Q: The target is a carbonic anhydrase from Betaproteobacteria: MADLHQFIEGFREFQQQYFAGETALFDRLRAGQTPTTVLIGCCDSRVDPAILTQCAPGEMFIIRNVANLVPPFEQGTTNQGVSAALQYAVTVLNVSRIVVLGHSHCGGIKALMDSADIVDKDDFLGRWIHIASKAKKRVLQQLPDSDKAVRYRACELEAIRDSLQNLESFPWIKERLGTDALSVHGWFFDFEHGALLGFDEESGQFQPLVSALPTQDFSIGI

The starting binder is an 86-residue minibinder: SRRAEQERFRLAAEELFRLLNDHPGDYEAILRALRRLLRAQRAIAPADDDAARKASRIAKELANDVAVVLFNASDSTRRRYRRILR

Backbone model:
């Protein structure tokens, strides 16, 4: 296990990159952040959105949670960190794009698919992942005889679509989607193949945005 | 020949992989390529050697990728997939 000293040393490299010499970036950022994109990604350590997109500080407003979920809009007094971050991004920062980024081998989706239908009120993880219960139900209905790996992958993709629909339940998102002010995007990172897929509303399919590298070897003899 | 069978399998796998990556909405082409792949795999399977085992693993993985792509396809398309696997 890496210790905290390793992460402190990593900060020294960050310091050199952004604070050695002329330091215009963070001088500008003191005045405020101006990202045009909010991204909802997973907490999974393999899929850090800033690393994946090679963005610089200030370029993207990033929300991370288990399984990259967006809950439906819910009136009331409950504290909803994802909903609050979305409101800030959309109504205060005025972002023009919302991206939901899912990924292959999602532990939260696997937990959802393996879970019972009834969830204890005190089970934070169970209650959270069941935001995507509609996606689970559709996968089980459509793929009753498929291998678990196929069902998990289908649910990983379907949960993104479910979250895209839930974004429309937010009044201040819905009204902006009726104009050119805001667009919503579903992305999927397949880290087995190094590919990035995007949901295409016209076809109803995830289509390649960046195709897998041609590194697969299908030779079977000498 | 055995070498020709192995080459036919390789080409069929490459074609199906290409279709899945570049044209995931072309269900007819994908299902035709899957059928060719499984035919090529069955020609190799009787030897039950390392090549046959690798071919079986590759064919299984690609067939699973097809199943995922067909999630949003019609019931008839998914039924055709299941028949091809039999």
């Amino acid at each position: 296990m890496a210790d905290l000293h390793q992460f402190i040393e990593g900060f020294r490299e960050f310091q050199q990159q952004y604070f050695a010499g002329e330091t215009a970036l963070f001088d500008r950022l003191r005045a405020g952040q101006t990202p045009t994109t909010v991204l909802i990604g997973c907490c999974d350590s393999r899929v850090d959105p800033a690393i994946l997109t090679q963005c610089a500080p200030g370029e993207m407003f990033i929300i991370r949670n288990v399984a990259n979920l967006v809950p439906p809009f819910e009136q009331g007094t409950t504290n909803q960190g994802v909903s609050a971050a979305l409101q800030y991004a959309v109504t205060v920062l005025n972002v023009s794009r919302i991206v939901v980024l899912g990924h292959s081998h999602c532990g939260g989706i696997k937990a959802l698919m393996d879970s019972a239908d009834i969830v204890d009120k005190d089970d934070f993880l169970g209650r959270w992942i069941h935001i995507a219960s509609k996606a689970k139900k559709r996968v089980l209905q459509q793929l009753p005889d498929s291998d678990k790996a196929v069902r998990y992958r289908a649910c990983e993709l379907e949960a993104i679509r479910d979250s895209l629909q839930n974004l429309e339940s937010f009044p201040w998102i819905k009204e902006r989607l009726g104009t050119d002010a805001l667009s919503v995007h579903g992305w999927f990172f397949d880290f087995e193949h190094g590919a990035l897929l995007g949901f295409d509303e016209e076809s109803g399919q995830f289509q390649p945005l960046v195709s897998a590298l041609p590194t697969q070897d299908f030779s079977i003899g000498i | 020949s055995r070498r020709a069978e192995q080459e036919r399998f390789r080409l069929a796998a490459e074609e199906l992989f290409r279709l899945l990556n570049d044209h995931p909405g072309d269900y007819e082409a994908i299902l035709r390529a899957l059928r060719r792949l499984l035919r090529a795999q069955r020609a190799i399977a009787p030897a039950d050697d390392d090549a046959a085992r690798k071919a079986s693993r590759i064919a299984k993985e690609l067939a699973n990728d097809v199943a995922v792509v067909l999630f949003n396809a019609s019931d008839s398309t998914r039924r055709r997939y299941r028949r091809i696997l039999r």

Where do they meet?

A: Binder helix 3 lies against a helical patch of the target between R138 and R161. Binder helices 1 and 3 also flank the target's tail, around F218 and I220. All structures and binding outcomes here are computed, not measured.

Q: Binder F17, in helix 1, rests on target Q216 and F218. With F17Y, does the binder hold on any differently?

A: Not really; predicted binding is about the same. Tyrosine keeps those contacts and adds target H193, so the shared ring probably matters more than the hydroxyl. The starting design remains the incumbent.

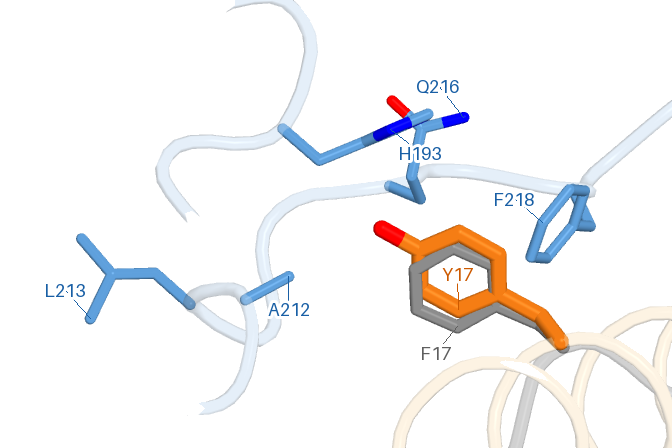
F17Y near target H193, Q216 and F218, with the old side chain gray, the new one orange and the target blue. Each close-up shows one of several predicted models, with close polar atoms joined by dashes; some don't hold up in repeat predictions, and the text doesn't count them.

Q: Binder F9, in helix 1, leans on target I220. Is F9G likely to hurt?

A: Yes, it likely does, and it is dropped. Glycine only grazes target I222, and binder Q6 loses I220. Removing the ring probably uncovers I220, and glycine may loosen the helix.

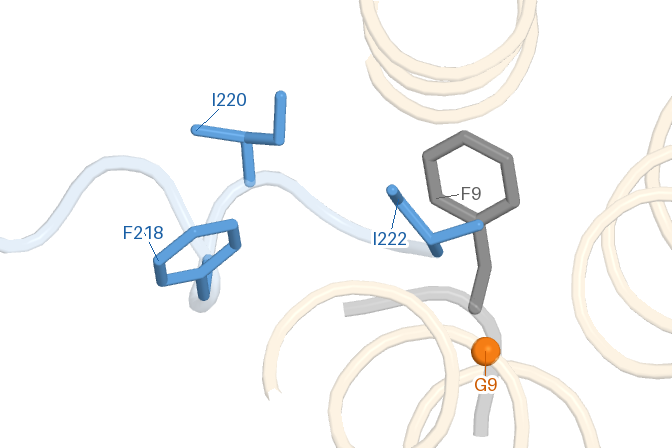
F9G near target F218, I220 and I222.

Q: Binder A51, in helix 3, also touches target I220. Is A51D likely to make the binder stickier?

A: No, likely unchanged, so alanine stays. Aspartate trades that contact for a hydrogen bond to the target's G221 backbone, apparently an even exchange.

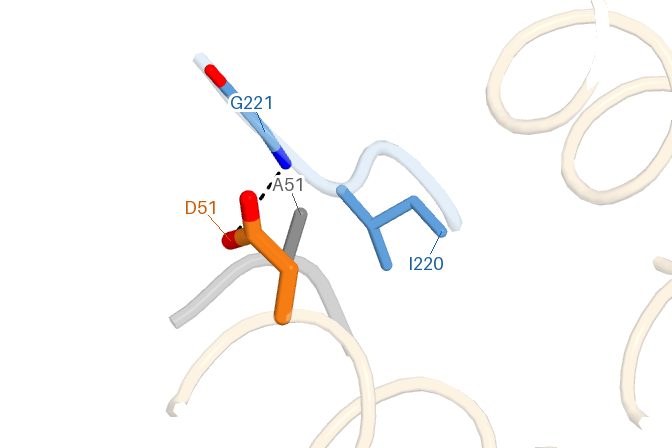
A51D beside target I220 and G221.

Q: Binder F71, in helix 3, nestles among target R138, V139, Q142, L143, A154 and E158. Is F71N a gain, a loss or neutral?

A: A large predicted loss, and it is rejected. No reliable binding arrangement emerges. Small, polar asparagine presumably cannot fill this partly hydrophobic pocket.

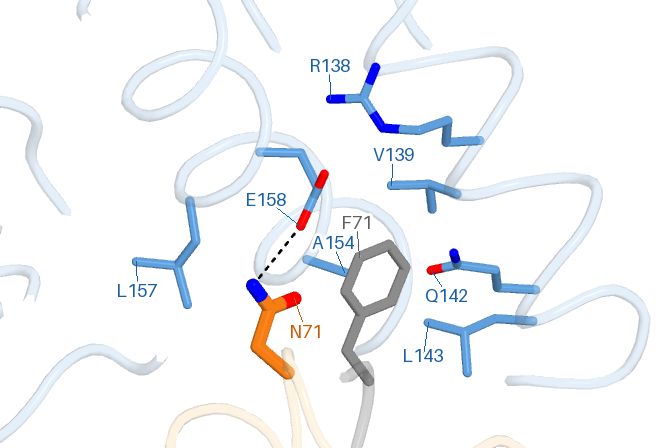
F71N with target V139, Q142, L143, A154 and E158.

Q: Binder R10, in helix 1, lies against target F218 and S219. I only have budget for improvements. Does R10S qualify?

A: It doesn't; predicted binding is flat, so arginine stays. Serine hydrogen-bonds to the F218 backbone, perhaps offsetting the lost packing.

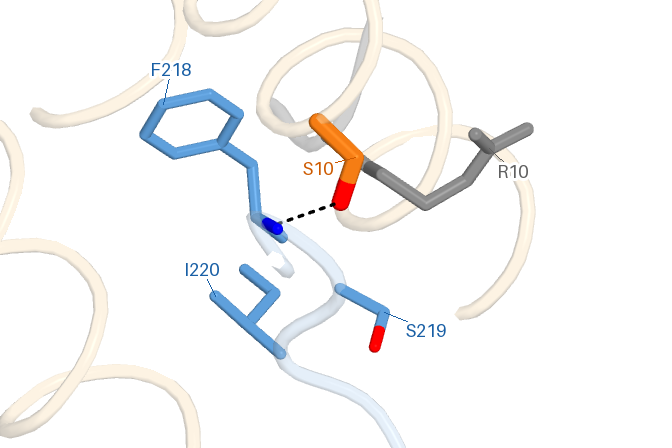
R10S beside target F218, S219 and I220.

Q: Binder D50, in helix 3, has no lasting target contact. Does D50P change the binder's hold?

A: Yes, it is predicted to hold better, and this variant becomes the incumbent. Proline makes no lasting contact either, though binder N72 gains a hydrogen bond to target E158. Proline might stiffen the start of the helix, but the contacts don't establish a cause.

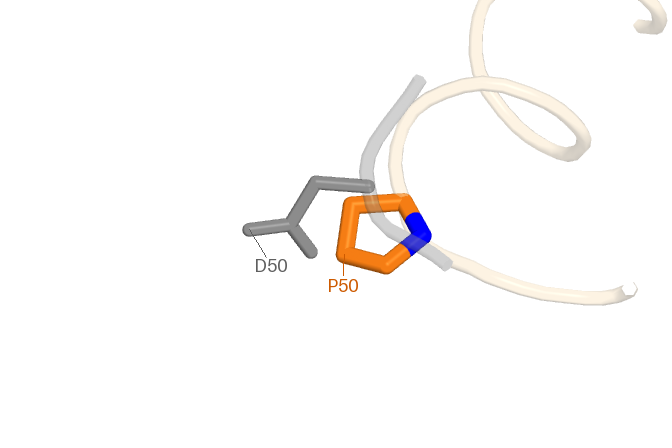
D50P, with no target residue close enough to show.

Q: Binder V68, in helix 3, sits against target V150 and R153. Would V68T harm the interaction?

A: Yes, the prediction is weaker, so valine stays. Threonine keeps R153 but loses V150. Its shape resembles valine's, but its hydroxyl probably suits that greasy neighbor poorly.

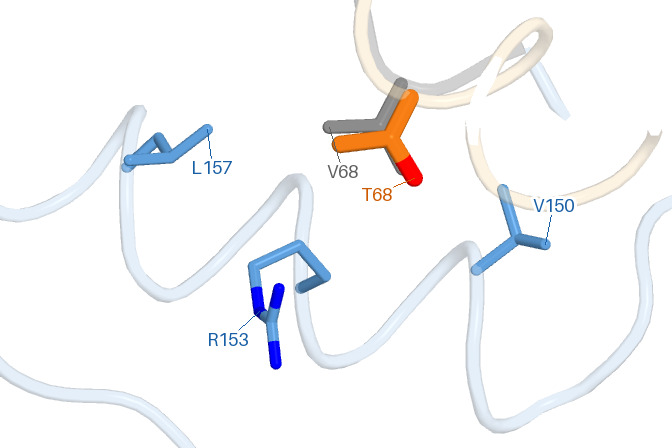
V68T near target V150, R153 and L157.

Q: Is V68S, replacing that same valine, likely to be stickier?

A: No, likely far less sticky, and it is discarded. Serine also retains only R153, and fresh contacts elsewhere, including binder A67 with target V150, don't compensate. The decline from valine through threonine to serine suggests that nonpolar bulk matters here.

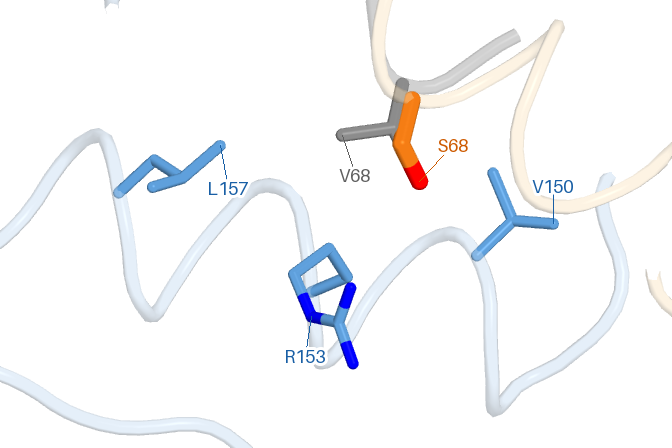
V68S near target V150, R153 and L157.

Q: Binder A55, in helix 3, touches target I220. How would you label A55L: gain, loss or neutral?

A: A predicted loss, so the incumbent stands. Leucine finds no stable contact and the binder shifts, separating its Q6 and R10 from the target's tail. The space probably fits only a small side chain.

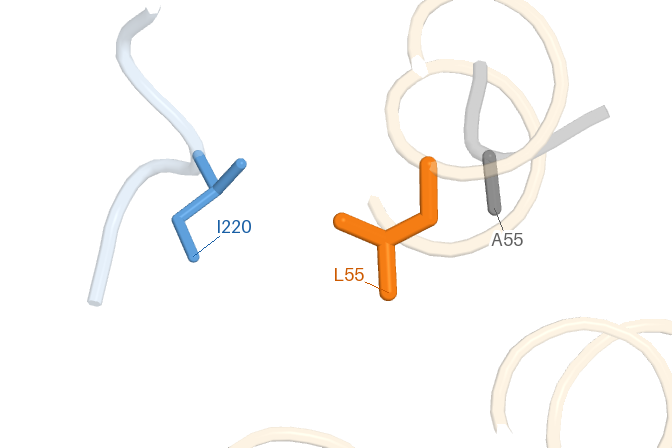
A55L beside target I220.

Q: Binder N21, in helix 1, brushes target P208, S211 and A212. Does N21L earn a place in my budget?

A: It doesn't; predicted binding goes down. Leucine only skims P208 and A212, while binder P24 loses target P208 and binder F71 loses target A154. Greasiness alone seems insufficient here.

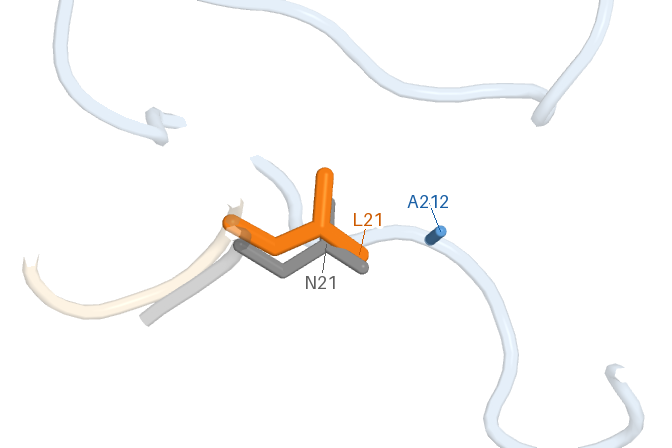
N21L beside target A212.

Q: In the incumbent carrying D50P, binder F71 still occupies the pocket around target V139, L143 and A154. Does F71N alter the hold in this background?

A: Yes, the predicted hold is far weaker, again without a trustworthy arrangement, so phenylalanine stays. The proline apparently cannot make up for the missing ring.

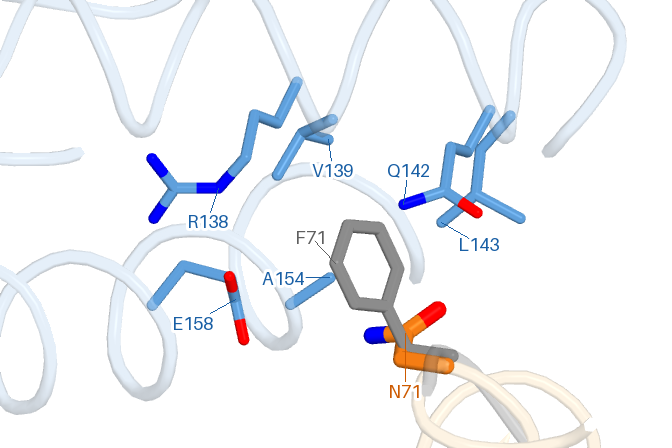
F71N laid onto the earlier design's pose, with target V139, Q142, L143 and A154.

Q: Is F71Y, in that same pocket, likely to hurt?

A: No, it should actually help, and it joins D50P in the incumbent. Tyrosine keeps the pocket contacts except R138 and adds a backbone hydrogen bond with target Q142. Binder A67 gains target V150, while binder N72 loses its bond to target E158. The ring probably preserves the filling that asparagine lacks, with a hydroxyl the polar rim can accommodate.

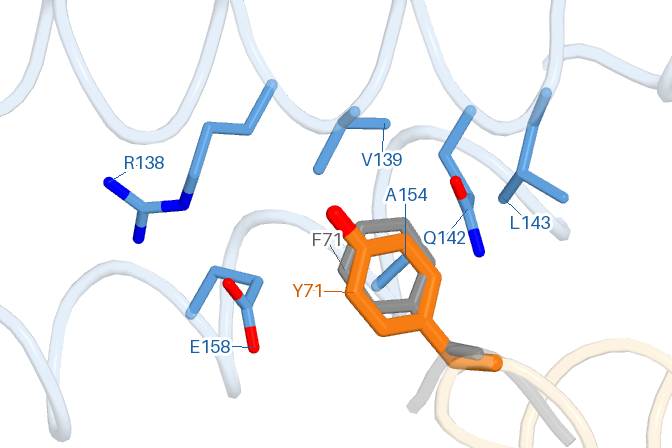
F71Y among target R138, V139, Q142, L143, A154 and E158.

Q: Binder A13, in helix 1, lies against target F218. Would A13Q make the binder stickier?

A: No, likely much less sticky, so alanine stays. Glutamine still touches F218, but the binder moves: its Q6 and F9 lose target I220, and its R10 loses target S219. The longer side chain probably crowds the tail out of place.

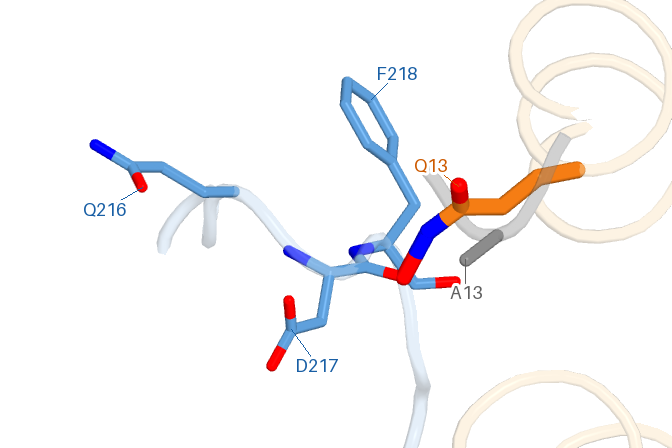
A13Q near target Q216, D217 and F218.

Q: In the incumbent, binder N21 makes a backbone hydrogen bond with target S211. Gain, loss or neutral for N21H?

A: A predicted gain, and the substitution is carried forward. Histidine keeps that bond and settles against target H193 and A212. A flat, polar ring seems to fit this edge better than leucine does.

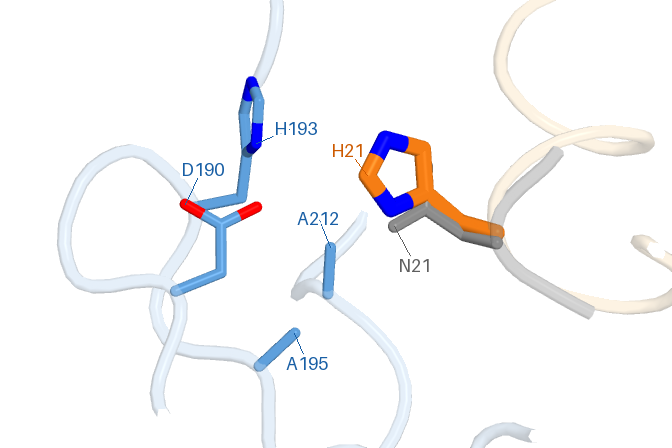
N21H near target D190, H193, A195 and A212.

Q: Binder K54, in helix 3, hydrogen-bonds to the target's S219 backbone and contacts I220. Does K54L qualify as an improvement?

A: It doesn't; predicted binding is level, so lysine stays. Leucine loses the bond but keeps I220, suggesting that nonpolar packing can suffice here.

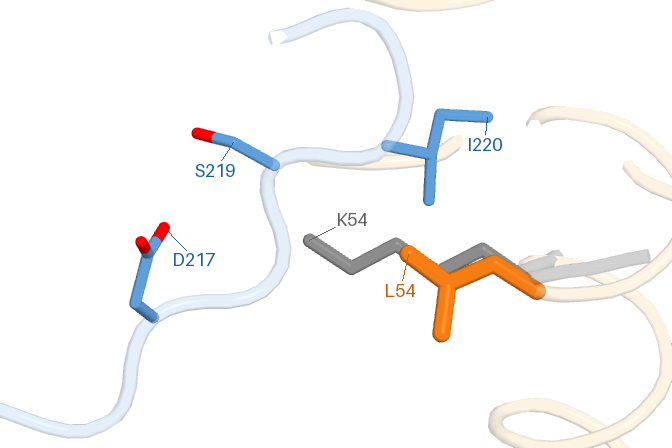
K54L near target D217, S219 and I220.

Q: Binder N64, in helix 3, hydrogen-bonds to target D147 and touches V150. With N64I, is the hold any different?

A: Yes, it is predicted to be far weaker, with no dependable arrangement, and the substitution is rejected. Isoleucine's side chain cannot bond to D147, and its branching may crowd the interface.

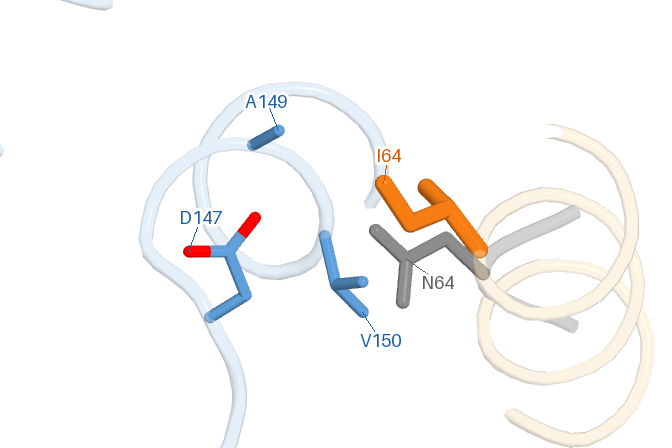
N64I near target D147, A149 and V150.

Q: Which design comes out best overall?

A: D50P/F71Y/N21H, with a confidently modelled interface and far better predicted binding than the start. Its sequence is: SRRAEQERFRLAAEELFRLLHDHPGDYEAILRALRRLLRAQRAIAPADDPAARKASRIAKELANDVAVVLYNASDSTRRRYRRILR

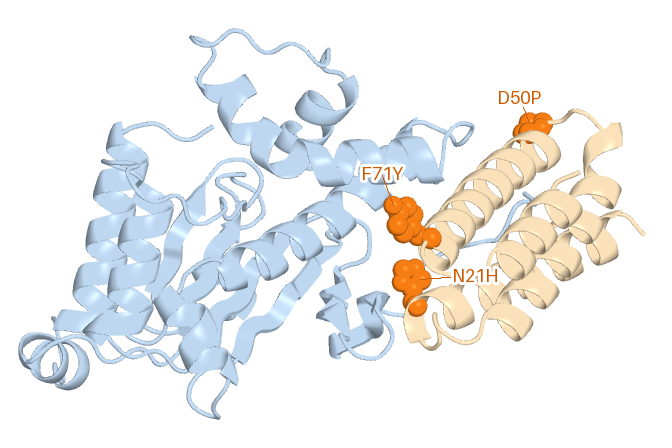
The final complex, with the target pale blue, the binder pale orange and the changed side chains as orange spheres.

Q: What does this target want from a binder?

A: On the helical patch, the predictions favor an aromatic ring at binder position 71, with tyrosine the best tried, in the pocket of target V139, L143 and A154. Nearby, they favor nonpolar valine at 68 against target V150, and asparagine at 64 bonding to target D147.

Along the target's tail, they favor binder F9 covering I220, with small alanines at 13 and 55 leaving room for F218 and I220. Histidine at binder 21 suits the edge by target H193, and proline at 50 helps without direct contact. Binder positions 10, 17, 51 and 54 tolerate the substitutions tried.

The predictions argue against small polar residues at 68 or 71, glycine at 9, added bulk at 13 or 55, and greasy replacements for the polar side chains at 21 and 64.